# Swapping residues in a nanobody against a DUF2384 domain

The target is a DUF2384 domain-containing protein from a Saprospiraceae bacterium.

Target sequence: MVSNKQLIAAVEDQDVMRLVDIARKGLLYSTFEVLASYLAFTQNEWSHFLNTTVRTLQRYKKDKKPLPQPISERIIQIQMIYQLGLDVFDDQASFDQWLNMKSIALGGRKPKDLLDSSFGIEVVKDELNRIEYGLFA

Starting nanobody, numbered sequentially along the chain: QVQLVETGGGLVQPGGSLKLSCAASGSTFGIYKTGWYRQAPGKQRELVATMKRSGKTNSEDSVKGRFTISRDNAKNTVYLQMNSLKPEDTAVYYCNARVYGKTIKNYWGQGTQVTVSS

Predicted complex (target, then binder):
């Protein structure tokens, strides 16, 4: 079983092969639930990010089945974005505020509203990197 | 709950060196930033240096070039290497860990005394 510590370590180390293995096996709902308890997203927001329903997620919880690879990958992607955000911003409150504010750089969209798509996640990642490094290049 | 234990404080002559350690235990999962603060008698606690989970560091101007923050992830331990110590560095040094979550939490150690005396 992959613990949240092991998942976070793989994300921080950018251990791509480990992350591939984790996503292919699928995260348990209990692993997702612990991770989600630390992030500032609602159950409805999570269902949107994962392109599924709350009811479907509850089925995986009841059955104790690993989450499907696409859902597990999206959870990992969102964790990676959150860790990058905590690194870019001085504290969690500033990053959470940024996630919820409409941005001219994002065409008037909230960064949080882009987390339902791999393309959207890449846009958010690029903007975080621009905030961190683009002003200094 | 996160527990932080500082060690390595003591008495040292001006120009000397000390290395402080901060060992973290308990539920360390959500720690995203660790750092060192200090408090001299009659003064407010002030930031000395921080380290993000990514390894990115920041230091107060008065200690830049003299103090270096580092870590050993296998031991859940953060260090403060203090060189070229001055009497004005005399303080209790505290370790701090910030934990992300729906309720943002700060954890503090009990502190370790550093005394730089001529």
């Amino acid at each position: 079983m992959v613990s949240n510590k092991q998942l976070i370590a793989a994300v921080e180390d950018q251990d791509v092969m480990r992350l591939v293995d984790i996503a292919r096996k699928g995260l348990l709902y209990s692993t997702f639930e612990v991770l989600a308890s630390y992030l500032a997203f609602t159950q409805n927001e999570w269902s949107h990010f994962l392109n599924t329903t709350v009811r479907t997620l509850q089925r995986y919880k009841k059955d104790k089945k690993p989450l499907p690879q696409p859902i597990s990958e999206r959870i990992i992607q969102i964790q990676m974005i959150y860790q990058l955000g905590l690194d870019v911003f001085d504290d969690q409150a500033s990053f959470d505020q940024w996630l919820n504010m409409k941005s001219i750089a994002l065409g008037g969209r909230k960064p949080k509203d882009l987390l339902d798509s791999s393309f959207g996640i890449e846009v958010v990642k690029d903007e975080l990197n621009r905030i961190e490094y683009g002003l200094f290049a | 709950q996160v527990q932080l234990v500082e060690t390595g404080g003591g008495l040292v002559q001006p120009g000397g060196s000390l290395k402080l350690s901060c060992a973290a235990s308990g539920s360390t999962f959500g720690i995203y930033k660790t750092g060192w603060y200090r408090q001299a008698p009659g003064k407010q606690r002030e930031l000395v240096a921080t380290m993000k989970r990514s390894g990115k560091t920041n230091s107060e101007d008065s200690v830049k070039g003299r103090f270096t923050i580092s870590r050993d992830n296998a031991k859940n331990t953060v260090y403060l290497q203090m060189n070229s110590l001055k009497p004005e560095d005399t303080a209790v040094y505290y370790c701090n860990a910030r934990v992300y979550g729906k309720t943002i939490k700060n954890y503090w150690g009990q502190g370790t005394q550093v005394t730089v005396s001529s």

Every structure and binding outcome here is a computed prediction, and none has been measured.

## Step 1: G30I and Y32S

Q: What happens when CDR1 gains a branched side chain and gives up an aromatic one?

A: Predicted affinity falls. In the starting design, our first template, the binder's Y32 rests against target L86, D91 and Q92 and hydrogen-bonds to the Q92 backbone. The variant docks differently: S32 bonds to target E12, while I30 meets K5, I8 and A9, where glycine only grazed Y38. The new contacts apparently do not make up for the old arrangement, and the template stays.

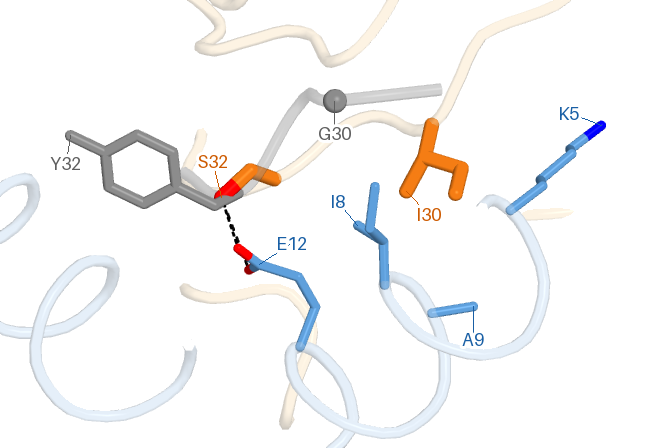
G30I and Y32S near target K5, I8, A9 and E12, with the old binder laid onto the new pose (old side chains gray, new ones orange, target residues blue). In every panel, a dashed line is a polar contact in that particular model; the text counts only contacts that most of the models share.

## Step 2: F29V and I104P

Q: How does the binder fare with a smaller residue in CDR1 and a proline in CDR3?

A: The pair is predicted to be beneficial. The binder's F29 spreads across target N4, K5, I8 and Y38, whereas V29 touches just I8 and Y38. P104 keeps isoleucine's contact with target Q92 but lets go of A93.

Fewer contacts do not explain a gain. Proline restricts the backbone and may steady CDR3, but neither swap is tested alone. Both enter the template.

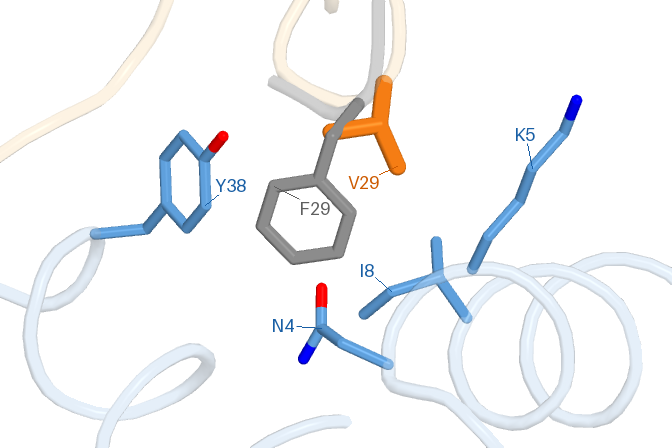
F29V beside target N4, K5, I8 and Y38.

## Step 3: Y32T and N106D

Q: What about threonine in CDR1, together with an acid late in CDR3?

A: This is predicted to be highly deleterious, and the variant cannot be placed reliably on the target. The binder's N106 has no lasting target contact to lose, while Y32 lies against target L86 and D91 and bonds to the Q92 backbone. Threonine is probably too short to do that job, though the added charge could also matter. Neither swap is kept.

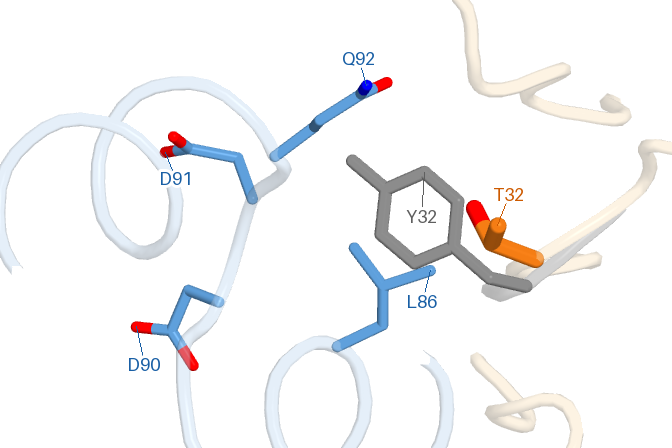
Y32T with target L86, D90, D91 and Q92.

## Step 4: G30R and Y100H

Q: What follows from arginine in CDR1 and a smaller ring in CDR3?

A: Predicted affinity rises. The binder's R30 lies against target Y38, which glycine hardly reached. Y100 touches target Y38, L39, Y82, L86 and Q92 and hydrogen-bonds to Q79 and Q83. H100 keeps only Y38 and L86, but adds a hydrogen bond to the Y38 backbone, while the binder's G101 loses its own bond to that backbone.

Arginine's long side chain suits an aromatic face, and histidine offers a compact ring that can hydrogen-bond. Either could account for the gain, and both join the template.

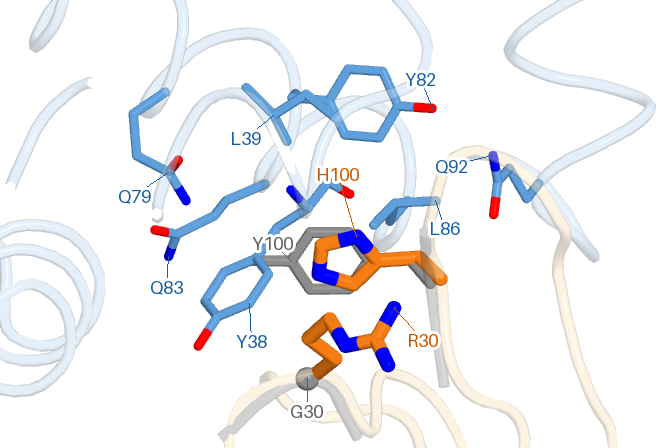
Y100H and G30R among target Y38, L39, Q79, Y82, Q83, L86 and Q92.

## Step 5: Y32M and V99I

Q: How do methionine in CDR1 and isoleucine in CDR3 work out?

A: They are predicted to be very harmful, with no dependable docking. The binder's V99 only brushes target Q92, so the more obvious loss is Y32 and its hold on L86, D91 and Q92. Methionine is hydrophobic, but has neither a flat ring nor a hydroxyl. Crowding by I99 remains possible too. The template is unchanged.

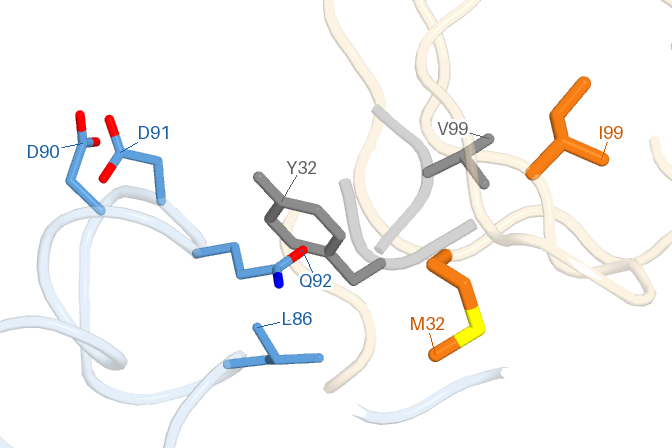
Y32M and V99I near target L86, D90, D91 and Q92, with the variant laid onto the template's pose.

## Step 6: R53E and R98K

Q: What does a charge reversal in CDR2 do alongside a conservative swap in CDR3?

A: Predicted affinity falls sharply. The binder's R53 forms a salt bridge with target E12, and E53 puts a negative charge next to that same acid. Position 98 is marginal either way, skimming target D90. Some contacts appear elsewhere, but the binder's H100 loses its bond to the Y38 backbone and its contact with L86. Repulsion at E12 is the likeliest cause, and both swaps are dropped.

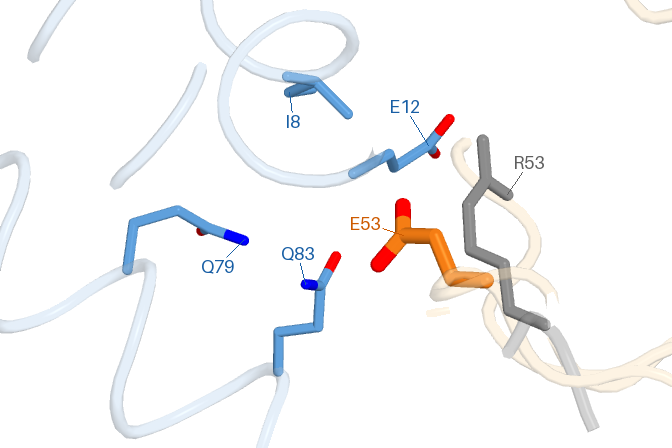
R53E with target I8, E12, Q79 and Q83.

## Step 7: V29I and P104N

Q: What comes of slightly enlarging position 29 and replacing the CDR3 proline?

A: The result is predicted to be strongly deleterious. In the current template, the binder's V29 touches target K5 and Y38, and I29 adds I8. N104 meets target Q92 as proline does, and the binder's G101 regains its backbone bond to Y38. These contacts do not explain the drop. Lost loop rigidity is one possibility, a poorer fit at 29 another. The template stands.

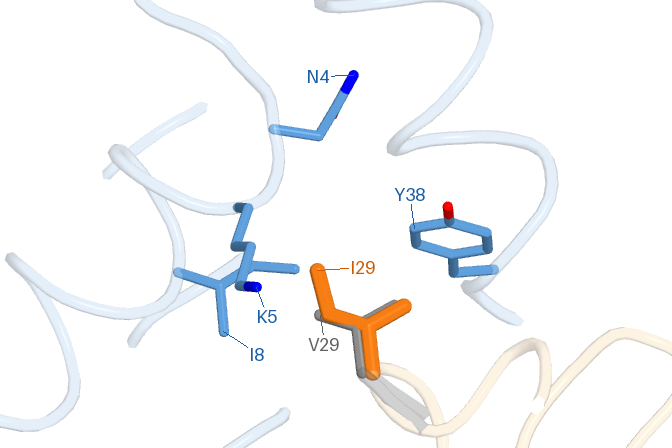
V29I beside target N4, K5, I8 and Y38.

## Step 8: R30Y and P104N

Q: And if the same asparagine is paired with tyrosine at 30?

A: Predicted affinity drops. The binder's Y30 reaches target I8 as well as Y38, and N104 still touches Q92. Other contacts shuffle: binder V99 gains target Y38 and H100 gains Y82, while V29 slips off Y38 and K52 loses its close fit against D87. No single change clearly explains the result, although P104N is shared with the previous step. Neither swap carries forward.

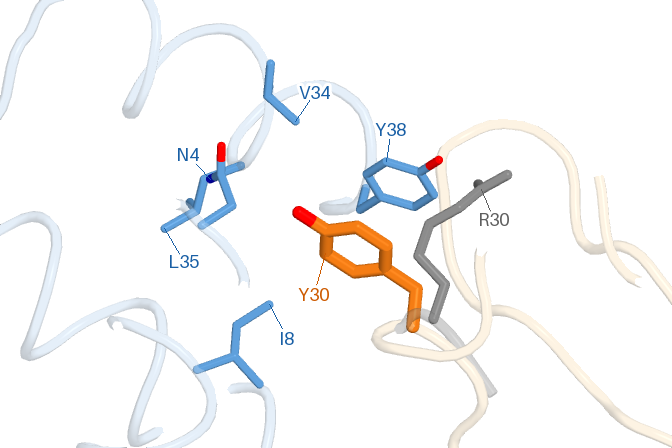
R30Y with target N4, I8, V34, L35 and Y38.

## Step 9: H100R and P104N

Q: How does CDR3 respond to arginine at 100 with asparagine at 104?

A: The combination is predicted to be severely harmful, and no trustworthy complex emerges. The binder's H100 sits against target Y38 and L86 and bonds to the Y38 backbone. A long, charged arginine may suit that rather hydrophobic spot poorly. However, P104N has accompanied a decline each time, so arginine cannot take all the blame. The template is retained.

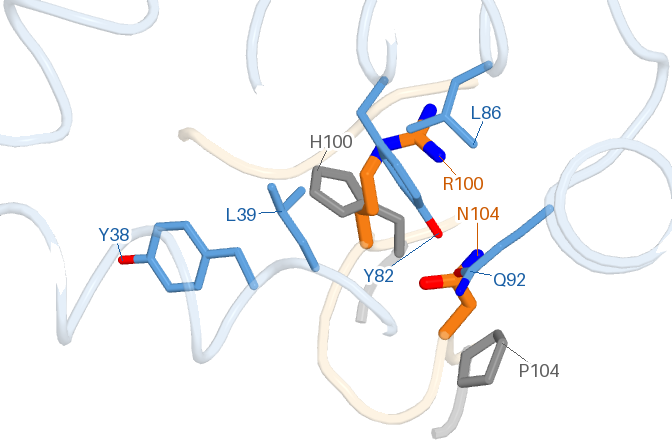
H100R and P104N near target Y38, L39, Y82, L86 and Q92, with the variant laid onto the template's pose.

## Step 10: H100Y and K102I

Q: What if tyrosine returns to 100 while 102 becomes hydrophobic?

A: This is predicted to be deleterious. The binder's Y100 recovers its broad contact with target Y38, L39, Y82, L86 and Q92 and bonds to Q79, but lacks histidine's bond to the Y38 backbone. I102 settles against target S37, in a stretch that lysine only skims.

Meanwhile, binder K33 loses its salt bridge to target D90, Y32 its packing with Q92, and V29 its contact with Y38. Those losses may outweigh the local gains. The template keeps H100 and K102.

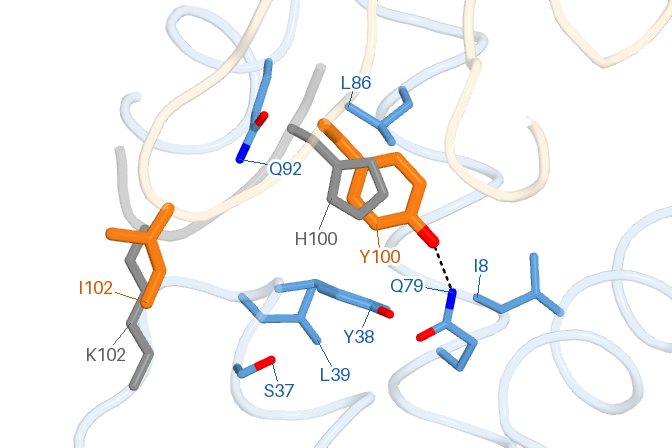
H100Y and K102I among target I8, S37, Y38, L39, Q79, L86 and Q92.

## Step 11: R30S and K52S

Q: What is the effect of trading two basic residues for serines?

A: Predicted affinity falls steeply. The binder's S30 still touches target Y38. In CDR2, K52 lies along target D87 and hydrogen-bonds to the backbones of D87 and F89, whereas S52 manages only a bond to D87. Lysine's reach probably matters here, where a helix gives way to a loop, and losing positive charge near an acidic surface may add to the cost. Both swaps are discarded.

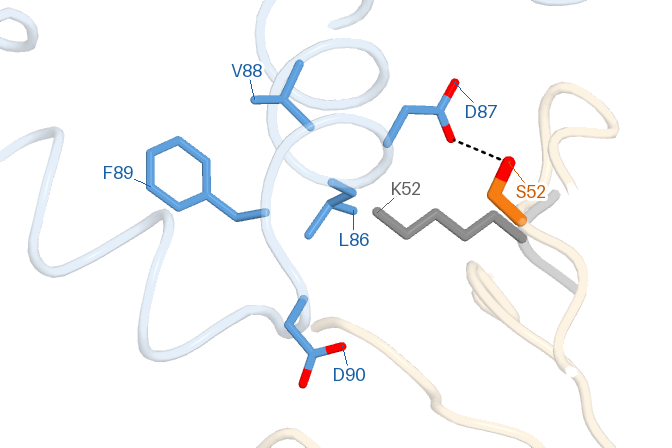
K52S with target L86, D87, V88, F89 and D90.

## Step 12: K52V and R53K

Q: How do valine and lysine perform side by side in CDR2?

A: They are predicted to be highly deleterious, leaving the binding mode uncertain. Lysine at binder position 53 could in principle preserve the salt bridge to target E12. Valine at 52, however, has no side-chain donor for the backbones of target D87 and F89, which makes it the stronger suspect. The template stays as it is.

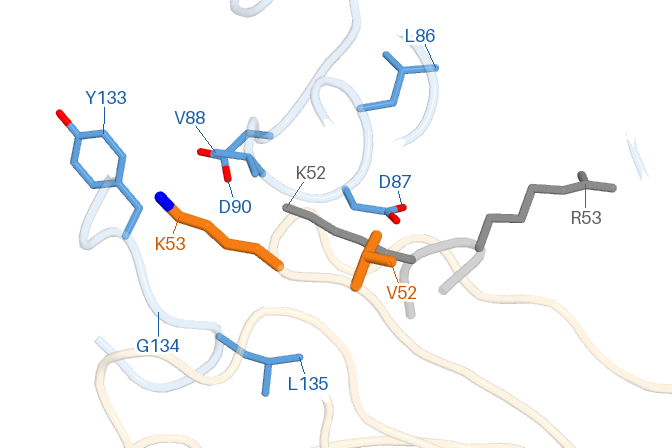
K52V and R53K with target L86, D87, V88, D90, Y133, G134 and L135.

## Step 13: V29L and Y32L

Q: What do leucines at 29 and 32 do for CDR1?

A: Predicted affinity drops heavily, and the model finds no convincing placement. The binder's V29 normally meets target K5 and Y38, and leucine changes both its size and its branching. L32 might supply hydrophobic contact with target L86, but cannot reproduce tyrosine's ring or polar tip. Neither is adopted.

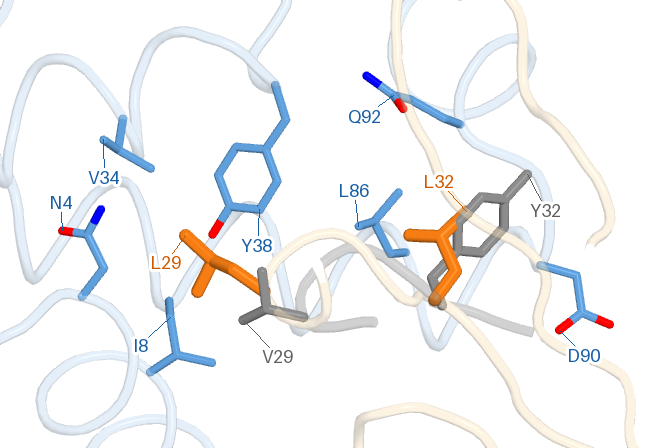
Y32L and V29L with target N4, I8, V34, Y38, L86, D90 and Q92.

## Step 14: R30K and K56Y

Q: What happens with lysine at 30 and an aromatic residue at 56?

A: The pair is predicted to be very harmful, and its position on the target is unresolved. R30K keeps the binder's charge beside target Y38. K56Y removes a charge that forms salt bridges with target D87 and E132. A neutral ring cannot replace those, so this is plausibly the costlier swap. The template does not change.

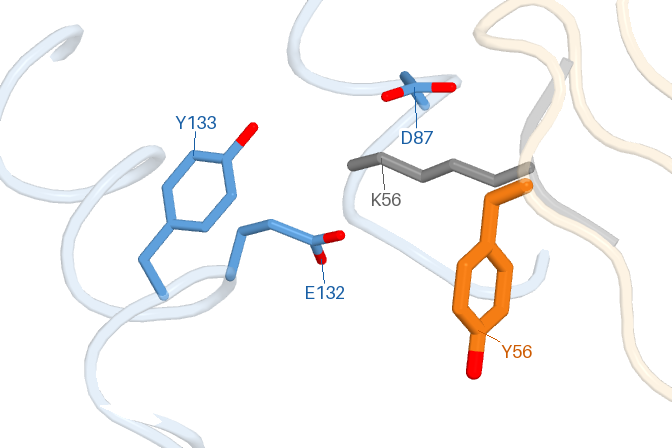
K56Y near target D87, E132 and Y133, with the variant laid onto the template's pose.

## Step 15: Y32F and K102T

Q: What if position 32 loses only its hydroxyl, and 102 becomes threonine?

A: A large fall in affinity is predicted. The binder's F32 stays against target L86 and D91 but loses Q92, including the backbone hydrogen bond. Binder K33 also loses its salt bridge to target D90. T102, like lysine, only grazes the stretch around target S37. The ring alone seems insufficient, though the lost charge at 102 may contribute. Both swaps are left behind.

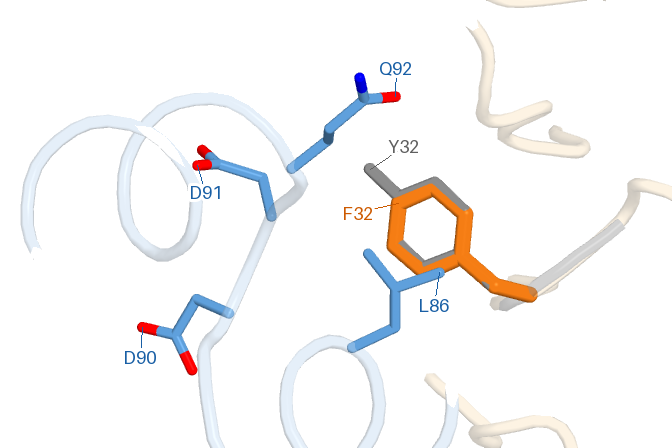
Y32F with target L86, D90, D91 and Q92.

## Step 16: Y32F and K56S

Q: How does that phenylalanine fare with serine at 56?

A: This is predicted to be strongly deleterious. The binder's F32 again loses target Q92, and S56 makes no stable contact in place of lysine's salt bridges. Binder K52 picks up target E132 but gives up the F89 backbone, and K33 releases the D90 backbone. Either swap could be responsible, and the template holds.

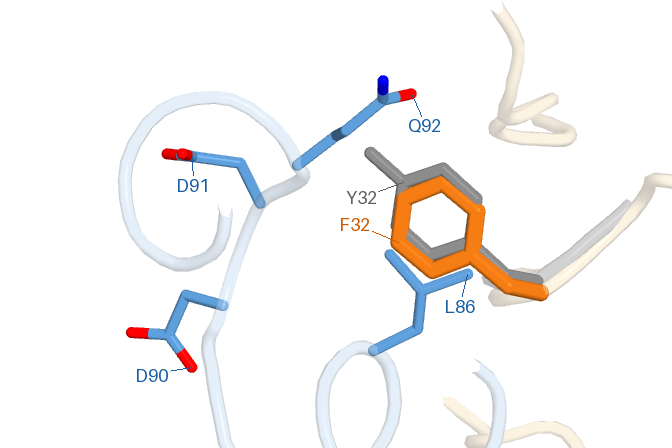
Y32F near target L86, D90, D91 and Q92.

## Step 17: R53V and G101H

Q: What results from valine in CDR2 and histidine in place of a CDR3 glycine?

A: Predicted affinity plunges, and no docking is credible. Valine at binder position 53 cannot form a salt bridge with target E12. The binder's G101 bonds to target Q92 through its backbone, and adding a side chain could crowd that approach or reshape the loop. Neither swap is taken up.

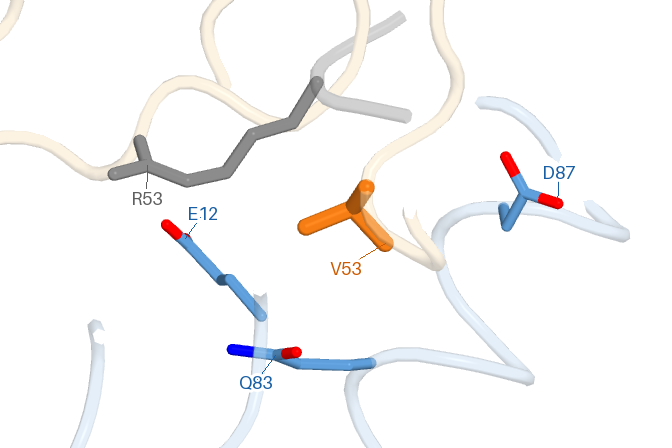
R53V with target E12, Q83 and D87.

## Step 18: K52Y and P104H

Q: What about aromatic rings at 52 and 104?

A: These are predicted to be severely harmful, with the complex too uncertain to interpret. Tyrosine is unlikely to mimic the way the binder's K52 bonds to the backbones of target D87 and F89. Histidine also removes proline's constraint beside target Q92. The template remains in place.

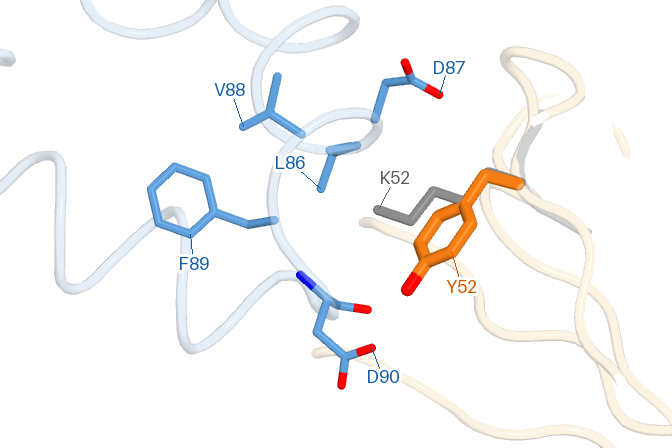
K52Y near target L86, D87, V88, F89 and D90, with the variant laid onto the template's pose.

## The resulting design

The best design is the template from step 4, carrying F29V, G30R, Y100H and I104P. Its predicted binding is far better than the starting nanobody's, and its interface is modelled with confidence.

Final sequence: QVQLVETGGGLVQPGGSLKLSCAASGSTVRIYKTGWYRQAPGKQRELVATMKRSGKTNSEDSVKGRFTISRDNAKNTVYLQMNSLKPEDTAVYYCNARVHGKTPKNYWGQGTQVTVSS

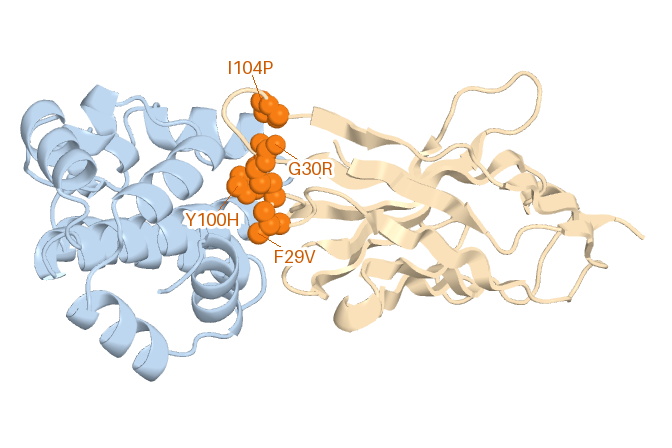
The whole final complex, with the target pale blue, the binder pale orange and side chains that differ from the start as orange spheres.

## What this target wants

The predictions favor positive charge facing the target's acids: binder K33 at D90, R53 at E12, and K56 between D87 and E132. They also favor lysine at 52, long enough to reach the backbones of target D87 and F89.

Binder position 32 appears to need tyrosine, combining a ring against target L86 and D91 with a hydrogen bond to the Q92 backbone. Around target Y38, the preferred binder residues are a compact valine at 29, arginine at 30 and histidine at 100. Glycine at 101 and proline at 104 complete the contact with target Q92.

The predictions argue against an acid opposite target E12, neutral replacements for the basic CDR2 residues, and giving up Y32 or P104. Because swaps always come in pairs, these preferences are inferences. Extra contacts alone are a poor guide here: the modelled designs do best when they preserve these salt bridges and backbone hydrogen bonds.